# Antibody Fv mutants against a bacterial NifU N-terminal domain protein

The target was a bacterial NIF system FeS cluster assembly NifU N-terminal domain-containing protein.

Target sequence: MINLKIIKLASSTGNVGLKNKFTHKSSIKNSLCGDFIKTEFVVKNSKIESMRYETESCILCEASASLFSKKVKNCKINDLIKDVLKFKKLKKNMNYQLPNKFKEFSKLVDKKNFNRFNCVILPMEAFLKAFKIN

Starting Fv, numbered sequentially along each chain: VH: QVQLVQSGAEVKKPGSSVKVSCKASGYTFSYSYLHWVRQAPGQGLEWMGIIFVVDGTPYYNQRFKGRVTITADESTSTAYMELSSLRSEDTAVYYCARQNSLKSPFAYWGQGTLVTVSS VL: DIVMTQTPLSLSVTPGQPASISCRSSQSFDDDDVVKFLHWYLQKPGQSPQLLIYKESNRYSGVPDRFSGSGSGTDFTLKISRVEAEDVGVYYCMQQSPISYTFGQGTKLEIK

A model of the two together, with the target as the first chain:
């Protein structure tokens, strides 16, 4: 169910809006529901300096994009790739432990919201696409 | 062409219930949030509640505690507001309004539905 | 609960003259947001409310530039630089927070 923490994340504006300022970008659409996200990443010294995004999507994707955009700041690219791939394993088995960096995603991937897991991972998939990870 | 078309005016007796409908068109119904706002004659706007259409979760202004129920039907792109245990003070115009993002206010309003509560 | 207090509640203005409406919130906005979710609506006689200003100072599409919004702390102001006949109606501020949307009492603007 949609709770106050999810609503607060989805209403955050800090990293919303593309500015055509990026080293890496992507656009991805969930073909099942039509949710989409566009992302711009600025990378310096193999770390993410910023992530900006625009999305037209369900509230869980909006909340995930907001939270992810805050969590990626100052992350080393290779470390973040590993953590995102671990996070995606939850699709197979929700008992897999969340990477420590993503502990705050627990409300987004809990039992009540798990049927919307594809919405929650859309920002992570946009990241993988922007950095050309298959 | 976002449109919100509400059901017609109603006259109700005290103690009964009213259910107002709001049919949405011109956008993806589940991507936005619908609000209900009322306005008693000669009075200001009063927010009643919101529904997150994606999973049907509502949140209400506590002033209506237990009397208001907001629902949505995705198959017909229609939201409903039901107000129970009506009193004469509930005489008002009831509006639905669409918010397309939690990062902006609602900008699209229905035409309003007058509900008159009288003996 | 948040209370939004508007002043004045009624305003009578000669056409071409400026108007100013104040709105005060009983509580500060959330610290996490840089953006103040304070908005202004106009309800013309017999019509549904229409959005004028969103997030303190942004004009909604189609709103003339004689309308402007500003704010500091919990105090916000809507200004009309030159009032015109079509500006008649009731002006409402609204504070938006996660699941709480609170309107001010309204300010009725009339032409002298």
């Amino acid at each position: 169910m949609i709770n106050l923490k999810i609503i607060k994340l989805a209403s955050s504006t800090g990293n919303v809006g593309l500015k055509n300022k990026f080293t890496h970008k992507s656009s991805i659409k969930n073909s099942l529901c039509g949710d989409f996200i566009k992302t711009e990443f600025v990378v310096k010294n193999s770390k993410i300096e910023s992530m900006r995004y625009e999305t037209e999507s369900c509230i869980l994707c909006e909340a995930s994009a907001s939270l992810f955009s805050k969590k990626v700041k100052n992350c080393k690219i290779n470390d973040l790739i590993k953590d995102v791939l671990k996070f995606k394993k939850l699709k197979k088995n929700m008992n897999y432990q969340l990477p420590n960096k993503f502990k705050e995603f627990s409300k987004l991937v809990d039992k009540k919201n798990f049927n919307r897991f594809n919405c929650v991972i859309l920002p992570m998939e946009a990241f993988l696409k922007a950095f050309k990870i298959n | 062409q976002v449109q919100l078309v509400q059901s017609g005016a109603e006259v109700k007796k005290p103690g009964s219930s009213v259910k107002v409908s709001c049919k949405a068109s011109g956008y993806t119904f589940s991507y936005s949030y619908l609000h209900w706002v009322r306005q008693a004659p000669g009075q200001g706007l009063e927010w009643m509640g919101i529904i997150f259409v994606v999973d049907g979760t509502p949140y209400y202004n506590q002033r209506f505690k237990g009397r208001v129920t907001i629902t949505a039907d995705e198959s017909t792109s229609t939201a409903y507001m039901e107000l129970s245990s009506l009193r004469s003070e509930d005489t008002a115009v009831y509006y639905c309004a669409r918010q397309n993002s939690l990062k902006s206010p609602f900008a699209y309003w229905g035409q309003g539905t007058l509900v008159t509560v009288s003996s | 609960d948040i209370v939004m207090t508007q002043t004045p509640l009624s305003l009578s203005v000669t056409p071409g003259q400026p108007a100013s409406i104040s709105c005060r919130s009983s509580q500060s906005f959330d610290d996490d947001d840089v953006v103040k979710f304070l908005h202004w609506y106009l309800q013309k006689p017999g019509q549904s409310p229409q959005l004028l200003i969103y997030k303190e100072s942004n004009r909604y599409s189609g709103v003339p530039d004689r309308f402007s919004g500003s704010g500091s702390g919990t105090d916000f102001t809507l200004k009309i630089s030159r009032v015109e006949a079509e500006d008649v109606g009731v002006y409402y501020c609204m504070q938006q927070s996660p699941i709480s949307y609170t309107f001010g009492q309204g300010t009725k603007l009339e032409i002298k």

No binding experiment underlies this account; the structures and outcomes alike are predictions.

## Light-chain Phe37Ile

Light-chain Phe37, in CDR-L1, only grazed target Thr13. Phe37Ile was predicted to be binding-neutral, and the starting design remained the baseline. Isoleucine made no lasting contact, and heavy-chain Lys103 lost its packing against target Val16 and its salt bridge to Glu62. These interactions apparently counted for little in this setting.

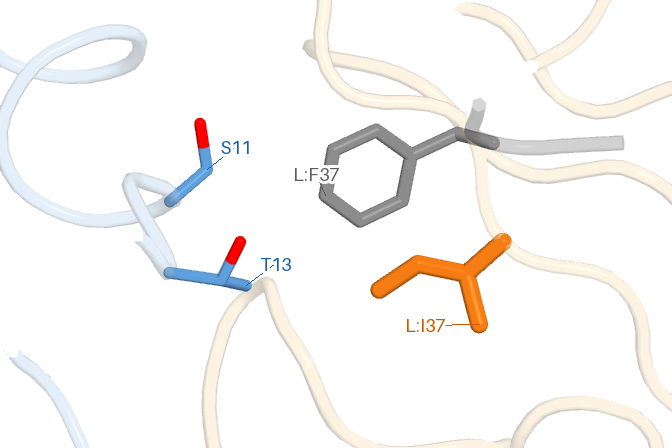
Light-chain Phe37Ile near target Ser11 and Thr13, with the old side chain gray, the new one orange and target residues blue. Dashes in these pictures mark polar contacts in a single prediction; the text follows the consensus of the predictions, so the two can differ.

## Heavy-chain Tyr31Ser

Heavy-chain Tyr31, in CDR-H1, brushed target Cys33, Asp35, Ser57 and Cys58. The predictions marked Tyr31Ser as probably a better binder, and it became the baseline. Serine kept only a light contact with Cys33. The ring may have crowded this largely polar patch without packing well enough to compensate.

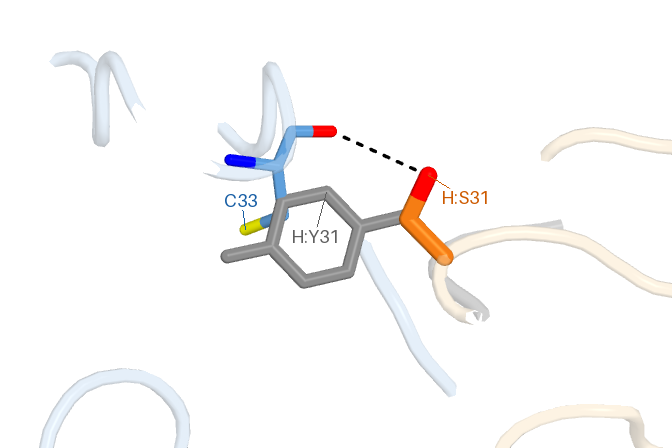
Heavy-chain Tyr31Ser beside target Cys33, with the old binder superimposed on the new pose.

## Heavy-chain Asp55Arg and Tyr59Gly

In CDR-H2, heavy-chain Asp55 and Tyr59 both hydrogen-bonded to the backbone of target Ile2. Asp55 also lay against target Met1 and Ile2, and Tyr59 against Leu4 and Ile7. The Asp55Arg and Tyr59Gly mutant was predicted to bind far worse than the baseline and was dropped. No reliable pose emerged. Losing the ring or reversing the charge could have loosened the hold on the target's N-terminus, but their effects were not separated.

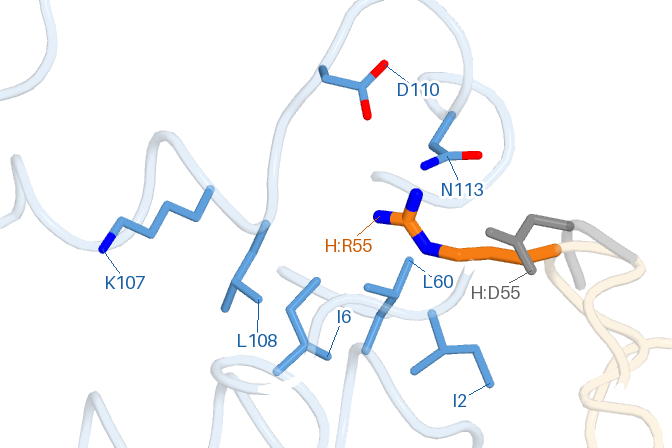
Heavy-chain Asp55Arg, with target residues including Ile2, Ile6, Leu60 and Asp110.

## Light-chain Ile99Gln

Light-chain Ile99, in CDR-L3, lightly touched target Leu4 and Ile7. Ile99Gln was a predicted loss for binding and was not kept. Glutamine packed against both residues and light-chain Phe37 met target Thr13, while heavy-chain Val54 and Asp55 lost their packing with target Arg116 and Met1, respectively. A polar amide was probably costly to strip of water beside this hydrophobic helix face.

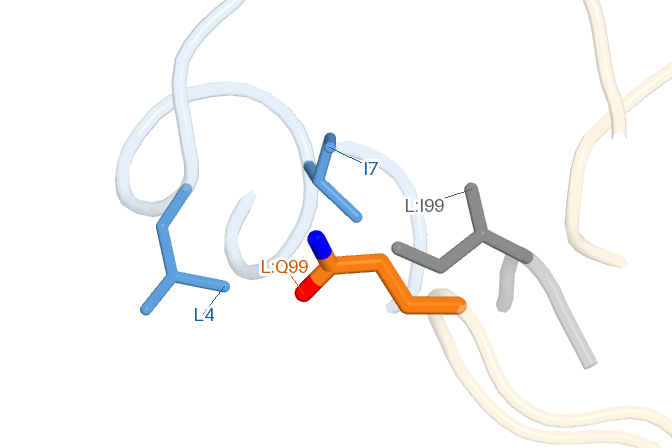
Light-chain Ile99Gln beside target Leu4 and Ile7.

## Heavy-chain Tyr59Asp and Lys103Arg

Heavy-chain Tyr59 engaged target Ile2, Leu4 and Ile7. Heavy-chain Lys103, in CDR-H3, hydrogen-bonded to the target's Ala10 backbone, rested on Val16 and formed a salt bridge with Glu62. Tyr59Asp with Lys103Arg was probably a far worse binder, by prediction, and the baseline stood. The complex could not be modelled with confidence. Aspartate would seem a poor partner for leucine and isoleucine, although the bulkier arginine may also have contributed.

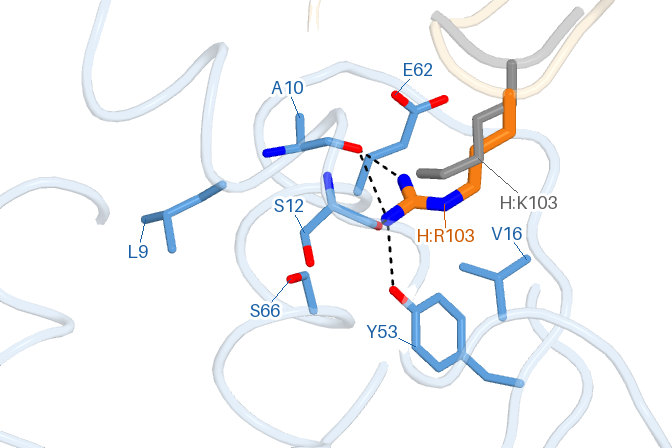
Heavy-chain Lys103Arg, with target residues including Ala10, Ser12, Val16 and Glu62.

## Heavy-chain Phe52Trp and Ser101Lys

Heavy-chain Phe52, in CDR-H2, nestled among target Ile2, Ile7 and Ile59, while Ser101, in CDR-H3, hydrogen-bonded to target Glu62. Against this target, the Phe52Trp and Ser101Lys mutant was computed to be a worse binder than the baseline and was set aside.

The pose shifted: tryptophan reached Ile2 and Ile59 but not Ile7, and lysine lay on target Ser57 without bonding to Glu62. The light chain gained packing at target Thr13 and Val16, while heavy-chain Tyr33 and Val54 lost contacts. Either enlarged side chain might have forced the movement.

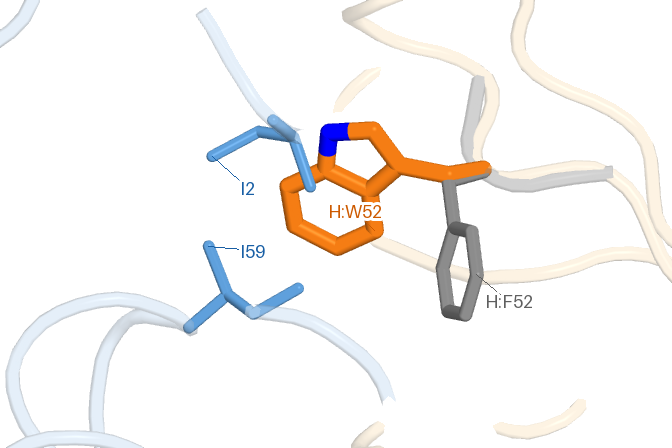
Heavy-chain Phe52Trp beside target Ile2 and Ile59, with the old binder superimposed on the new pose.

## Heavy-chain Leu102Phe

In the baseline, heavy-chain Leu102 of CDR-H3 rested on target Ile59. Leu102Phe was a predicted gain for binding and was carried forward. Phenylalanine contacted target Ile7, Ala10, Ser11, Ile59 and Glu62, and its backbone hydrogen-bonded to Glu62. The backbone of heavy-chain Val54 also bonded to target Arg116. The broad ring probably filled the space between these helical stretches more completely than leucine had.

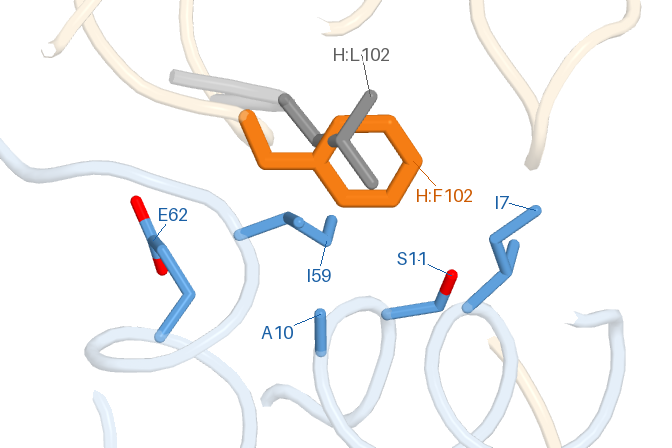
Heavy-chain Leu102Phe among target Ile7, Ala10, Ser11, Ile59 and Glu62.

## Heavy-chain Tyr33Phe

Heavy-chain Tyr33, in CDR-H1, hydrogen-bonded to the target backbone at Ser57 and Ile59 and leaned on Cys58 and Ile59. The predictions classed Tyr33Phe as probably neutral, so tyrosine stayed. Phenylalanine preserved the packing without the hydrogen bonds. Heavy-chain Ser31 gained contact with target Cys58, and heavy-chain Phe102 stopped packing against Glu62. The hydroxyl's bonds may only have repaid the cost of removing it from water.

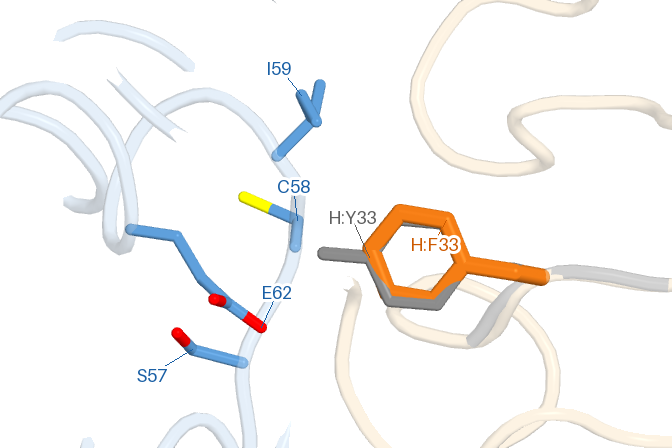
Heavy-chain Tyr33Phe with target Ser57, Cys58, Ile59 and Glu62.

## Heavy-chain Phe52Ala

Heavy-chain Phe52 bridged target Ile2, Ile7 and Ile59. The Phe52Ala mutant was expected to be a far worse binder than the baseline and was discarded. Alanine scarcely reached Ile2, heavy-chain Thr57 lost its contact with that residue, and heavy-chain Val54 lost its bond to target Arg116. Removing the ring probably left a hydrophobic gap and deprived the surrounding loop of support.

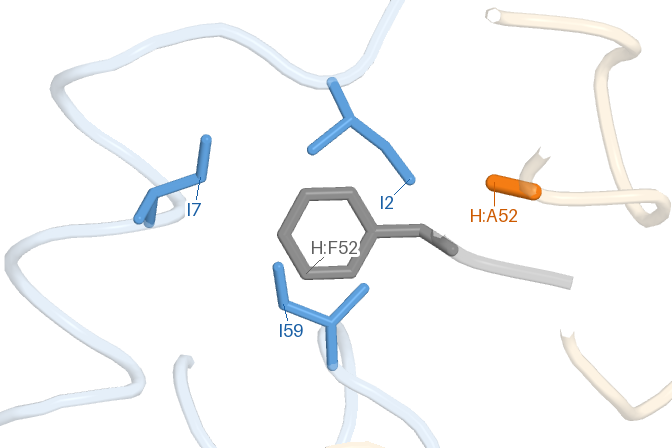
Heavy-chain Phe52Ala with target Ile2, Ile7 and Ile59.

## Heavy-chain Phe102Arg and light-chain Val35Ile

Heavy-chain Phe102 lay among target Ile7, Ala10, Ser11, Ile59 and Glu62, and light-chain Val35, in CDR-L1, against target Thr13. Together, Phe102Arg and Val35Ile were a large predicted loss for binding, and neither was retained.

Arginine kept the Ala10 and Ser11 contacts and the backbone bond to Glu62 but lost the target isoleucines. Light-chain Ile35 merely skimmed target Ser11 and Ser12, and heavy-chain Tyr59 left target Leu4. A charge in a hydrophobic site was a plausible cause, though neither mutation was tested alone.

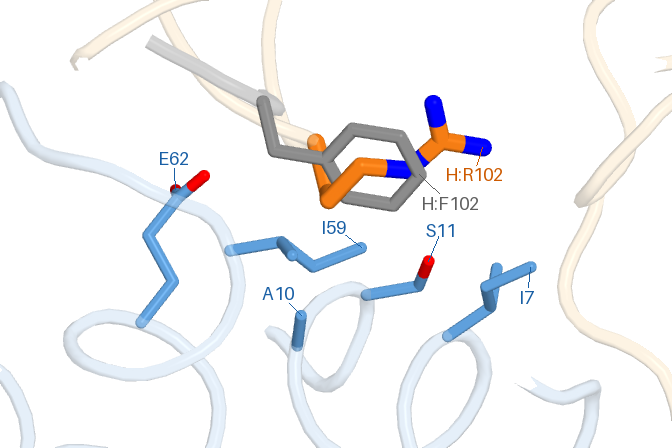
Heavy-chain Phe102Arg with target Ile7, Ala10, Ser11, Ile59 and Glu62.

## Heavy-chain Tyr33Gly

Tyr33Gly removed the heavy-chain side chain that engaged target Ser57, Cys58 and Ile59. By prediction it was probably a neutral change, and the baseline was unaltered. Glycine had no persistent contact, heavy-chain Phe52 lost target Ile7, and heavy-chain Val54 gained target Leu60. Despite its many interactions, the tyrosine appeared dispensable, perhaps because neighbouring residues could readjust.

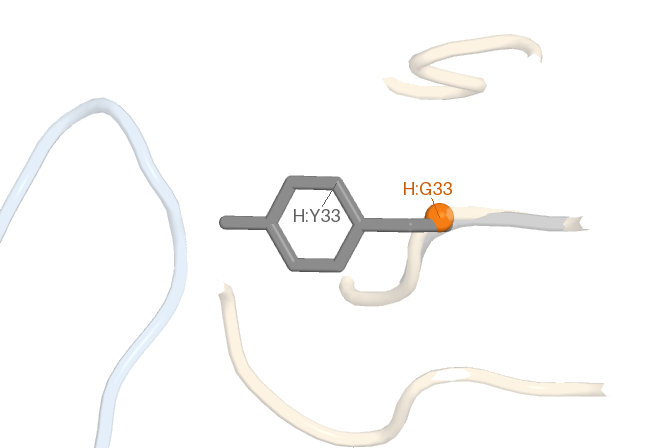
Heavy-chain Tyr33Gly, with the old binder superimposed on the new pose and no target residue near enough to draw.

## Heavy-chain Phe52Leu and Asp55Glu

Heavy-chain Phe52 occupied the target's isoleucine cluster, while Asp55 touched target Ile2 and hydrogen-bonded to its backbone. Relative to the baseline, the Phe52Leu and Asp55Glu mutant was modelled as a far worse binder and went no further.

Leucine contacted only target Ile7, whereas glutamate reproduced the aspartate's interactions. Heavy-chain Thr57 and Tyr59 lost contacts with Ile2, and Val54 its bond to target Arg116. The resemblance to Phe52Ala pointed to the missing ring, without excluding an effect of glutamate.

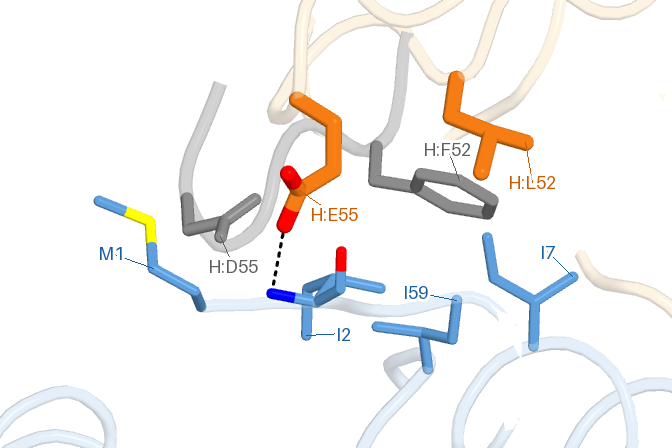
Heavy-chain Phe52Leu and Asp55Glu with target Met1, Ile2, Ile7 and Ile59.

## Heavy-chain Phe52Tyr

Phe52Tyr added a hydroxyl to the heavy-chain ring lying against target Ile2, Ile7 and Ile59. It was a computed loss for binding, so phenylalanine remained. Tyrosine kept the same partners, although light-chain Pro98 parted from target Ser11. The contacts explained little; the hydroxyl may have been buried in nonpolar surroundings without a hydrogen-bonding partner.

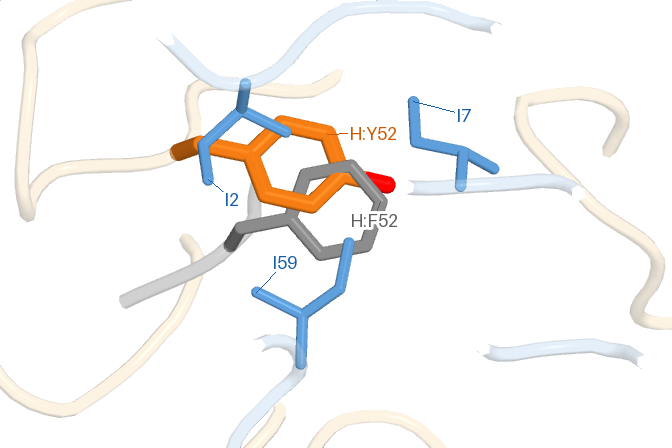
Heavy-chain Phe52Tyr with target Ile2, Ile7 and Ile59.

## Heavy-chain Asp55Ser and light-chain Asp32Ser

Heavy-chain Asp55 packed against target Ile2 and bonded to its backbone, whereas light-chain Asp32, in CDR-L1, had no stable target partner. The predictions marked Asp55Ser with Asp32Ser as probably a better binder, and both mutations entered the baseline.

Heavy-chain Ser55 kept the packing but not the hydrogen bond. Light-chain Ser32 grazed target Thr13, and the backbone of neighbouring Asp33 formed new hydrogen bonds with that threonine. CDR-L1 may have settled more closely, or shedding negative charge may have helped; neither mutation could be credited alone.

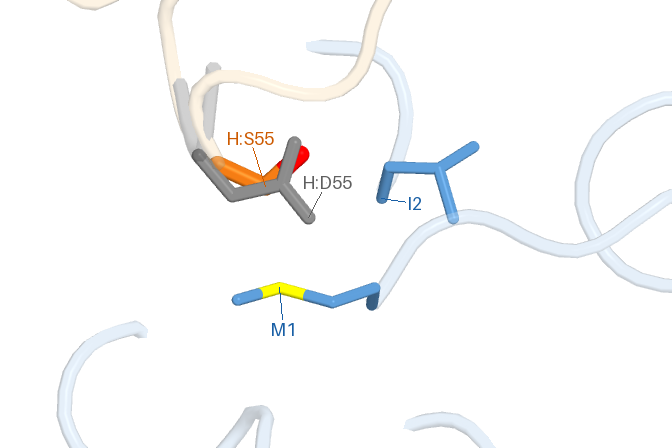
Heavy-chain Asp55Ser beside target Met1 and Ile2.

## Light-chain Ser32Pro

Light-chain Ser32 made only glancing contact with target Thr13. The Ser32Pro mutant was predicted to bind about as well as the baseline, which kept serine. Proline had no steady partner, and light-chain Asp33 lost its bonds to Thr13. Light-chain Val34 left target Ser11, while Val35 gained Thr13. The loop seemed to have alternative arrangements of similar merit, suggesting that the Asp33 bonds were not essential.

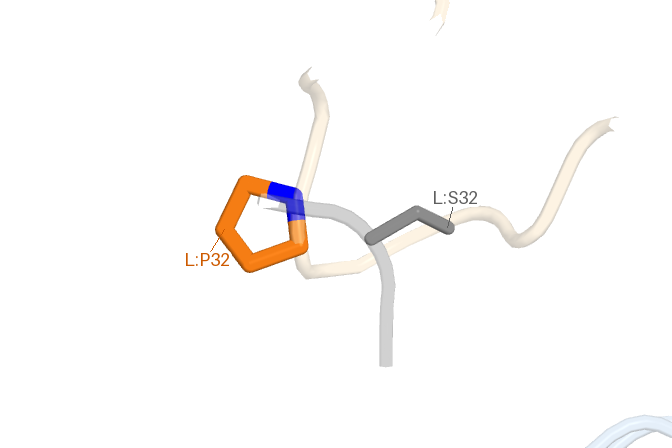
Light-chain Ser32Pro, with no target residue near enough to draw.

## Heavy-chain Ser101Trp

Heavy-chain Ser101 lay against target Glu56 and hydrogen-bonded to Glu62. Ser101Trp was a large predicted loss for binding and was not adopted. Tryptophan covered target Glu56 and Ser57 but made no bond to Glu62. New contacts formed elsewhere with target Met1, Ile2 and Ser57, yet heavy-chain Thr28 and Ser31 lost interactions with target Cys33. The indole was probably too bulky for this polar site and displaced CDR-H1.

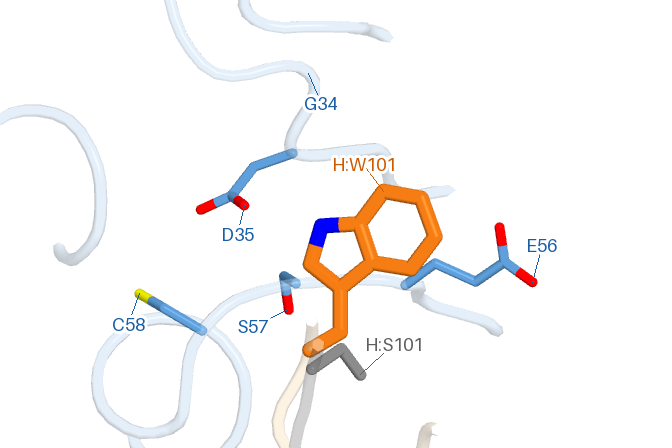
Heavy-chain Ser101Trp with target Gly34, Asp35, Glu56, Ser57 and Cys58, the old binder superimposed on the new pose.

## Heavy-chain Tyr33Pro

Heavy-chain Tyr33 now packed along target Ser57, Cys58 and Ile59 and hydrogen-bonded to their backbone. Tyr33Pro was, by prediction, probably a worse binder and was left out. Proline made no sustained contact. Heavy-chain Thr28 and Ser31 lost interactions with target Cys33, and heavy-chain Val54 exchanged target Cys58 for Ile2. Since glycine had been tolerated, proline's constrained backbone was a likelier cause than the absent ring.

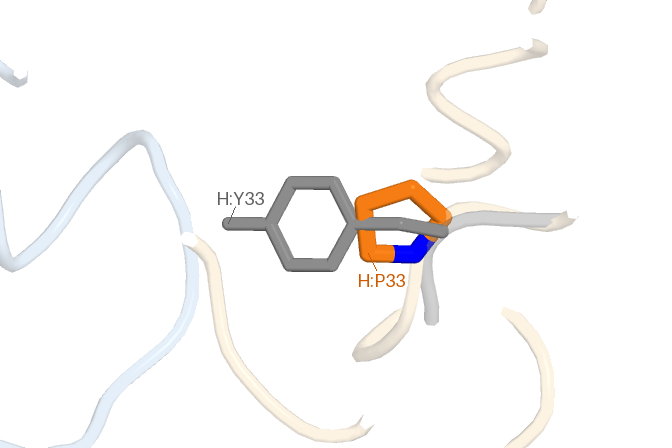
Heavy-chain Tyr33Pro, with the old binder superimposed on the new pose and no target residue near enough to draw.

## The final design and what the target favours

The best design overall carried heavy-chain Tyr31Ser, Asp55Ser and Leu102Phe with light-chain Asp32Ser. It was predicted to bind far better than the starting Fv, through a confidently modelled interface.

Final sequence: VH: QVQLVQSGAEVKKPGSSVKVSCKASGYTFSSSYLHWVRQAPGQGLEWMGIIFVVSGTPYYNQRFKGRVTITADESTSTAYMELSSLRSEDTAVYYCARQNSFKSPFAYWGQGTLVTVSS VL: DIVMTQTPLSLSVTPGQPASISCRSSQSFDDSDVVKFLHWYLQKPGQSPQLLIYKESNRYSGVPDRFSGSGSGTDFTLKISRVEAEDVGVYYCMQQSPISYTFGQGTKLEIK

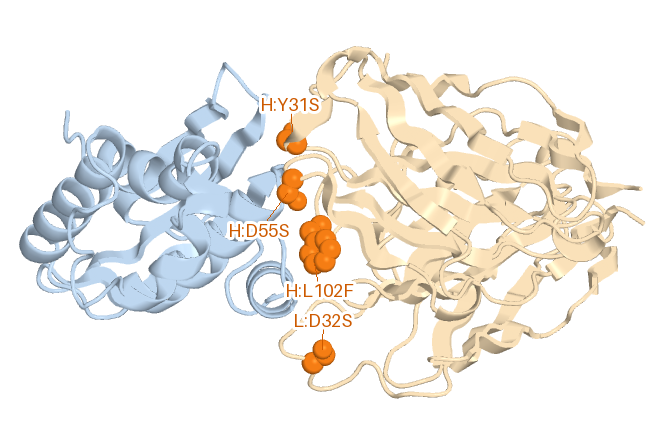
The final complex, with the target pale blue, the binder pale orange and side chains differing from the start as orange spheres.

Above all, the predictions favoured phenylalanine at heavy-chain positions 52 and 102, together covering target Ile2, Ile7, Ala10 and Ile59. Every mutant replacing either ring fared worse, even one that merely added a hydroxyl at position 52. Heavy-chain Tyr59 and light-chain Ile99 extended this nonpolar cover along the target's N-terminal helix, although Tyr59 was only ever changed alongside another residue.

Around that core, the predictions favoured small polar side chains: serine at heavy-chain 31, facing target Cys33 and Asp35, and at heavy-chain 101, facing Glu56 and Glu62. Serines at heavy-chain 55 and light-chain 32 were preferred to aspartates as a pair. Heavy-chain Lys103 complemented target Glu62, but its own contribution was not isolated.

The changes to avoid, on these predictions, were cavities or polar groups at the hydrophobic patch, bulk at heavy-chain 31 or 101, and proline at heavy-chain 33. That last position accepted both phenylalanine and glycine, a reminder that a side chain rich in contacts need not carry the predicted binding.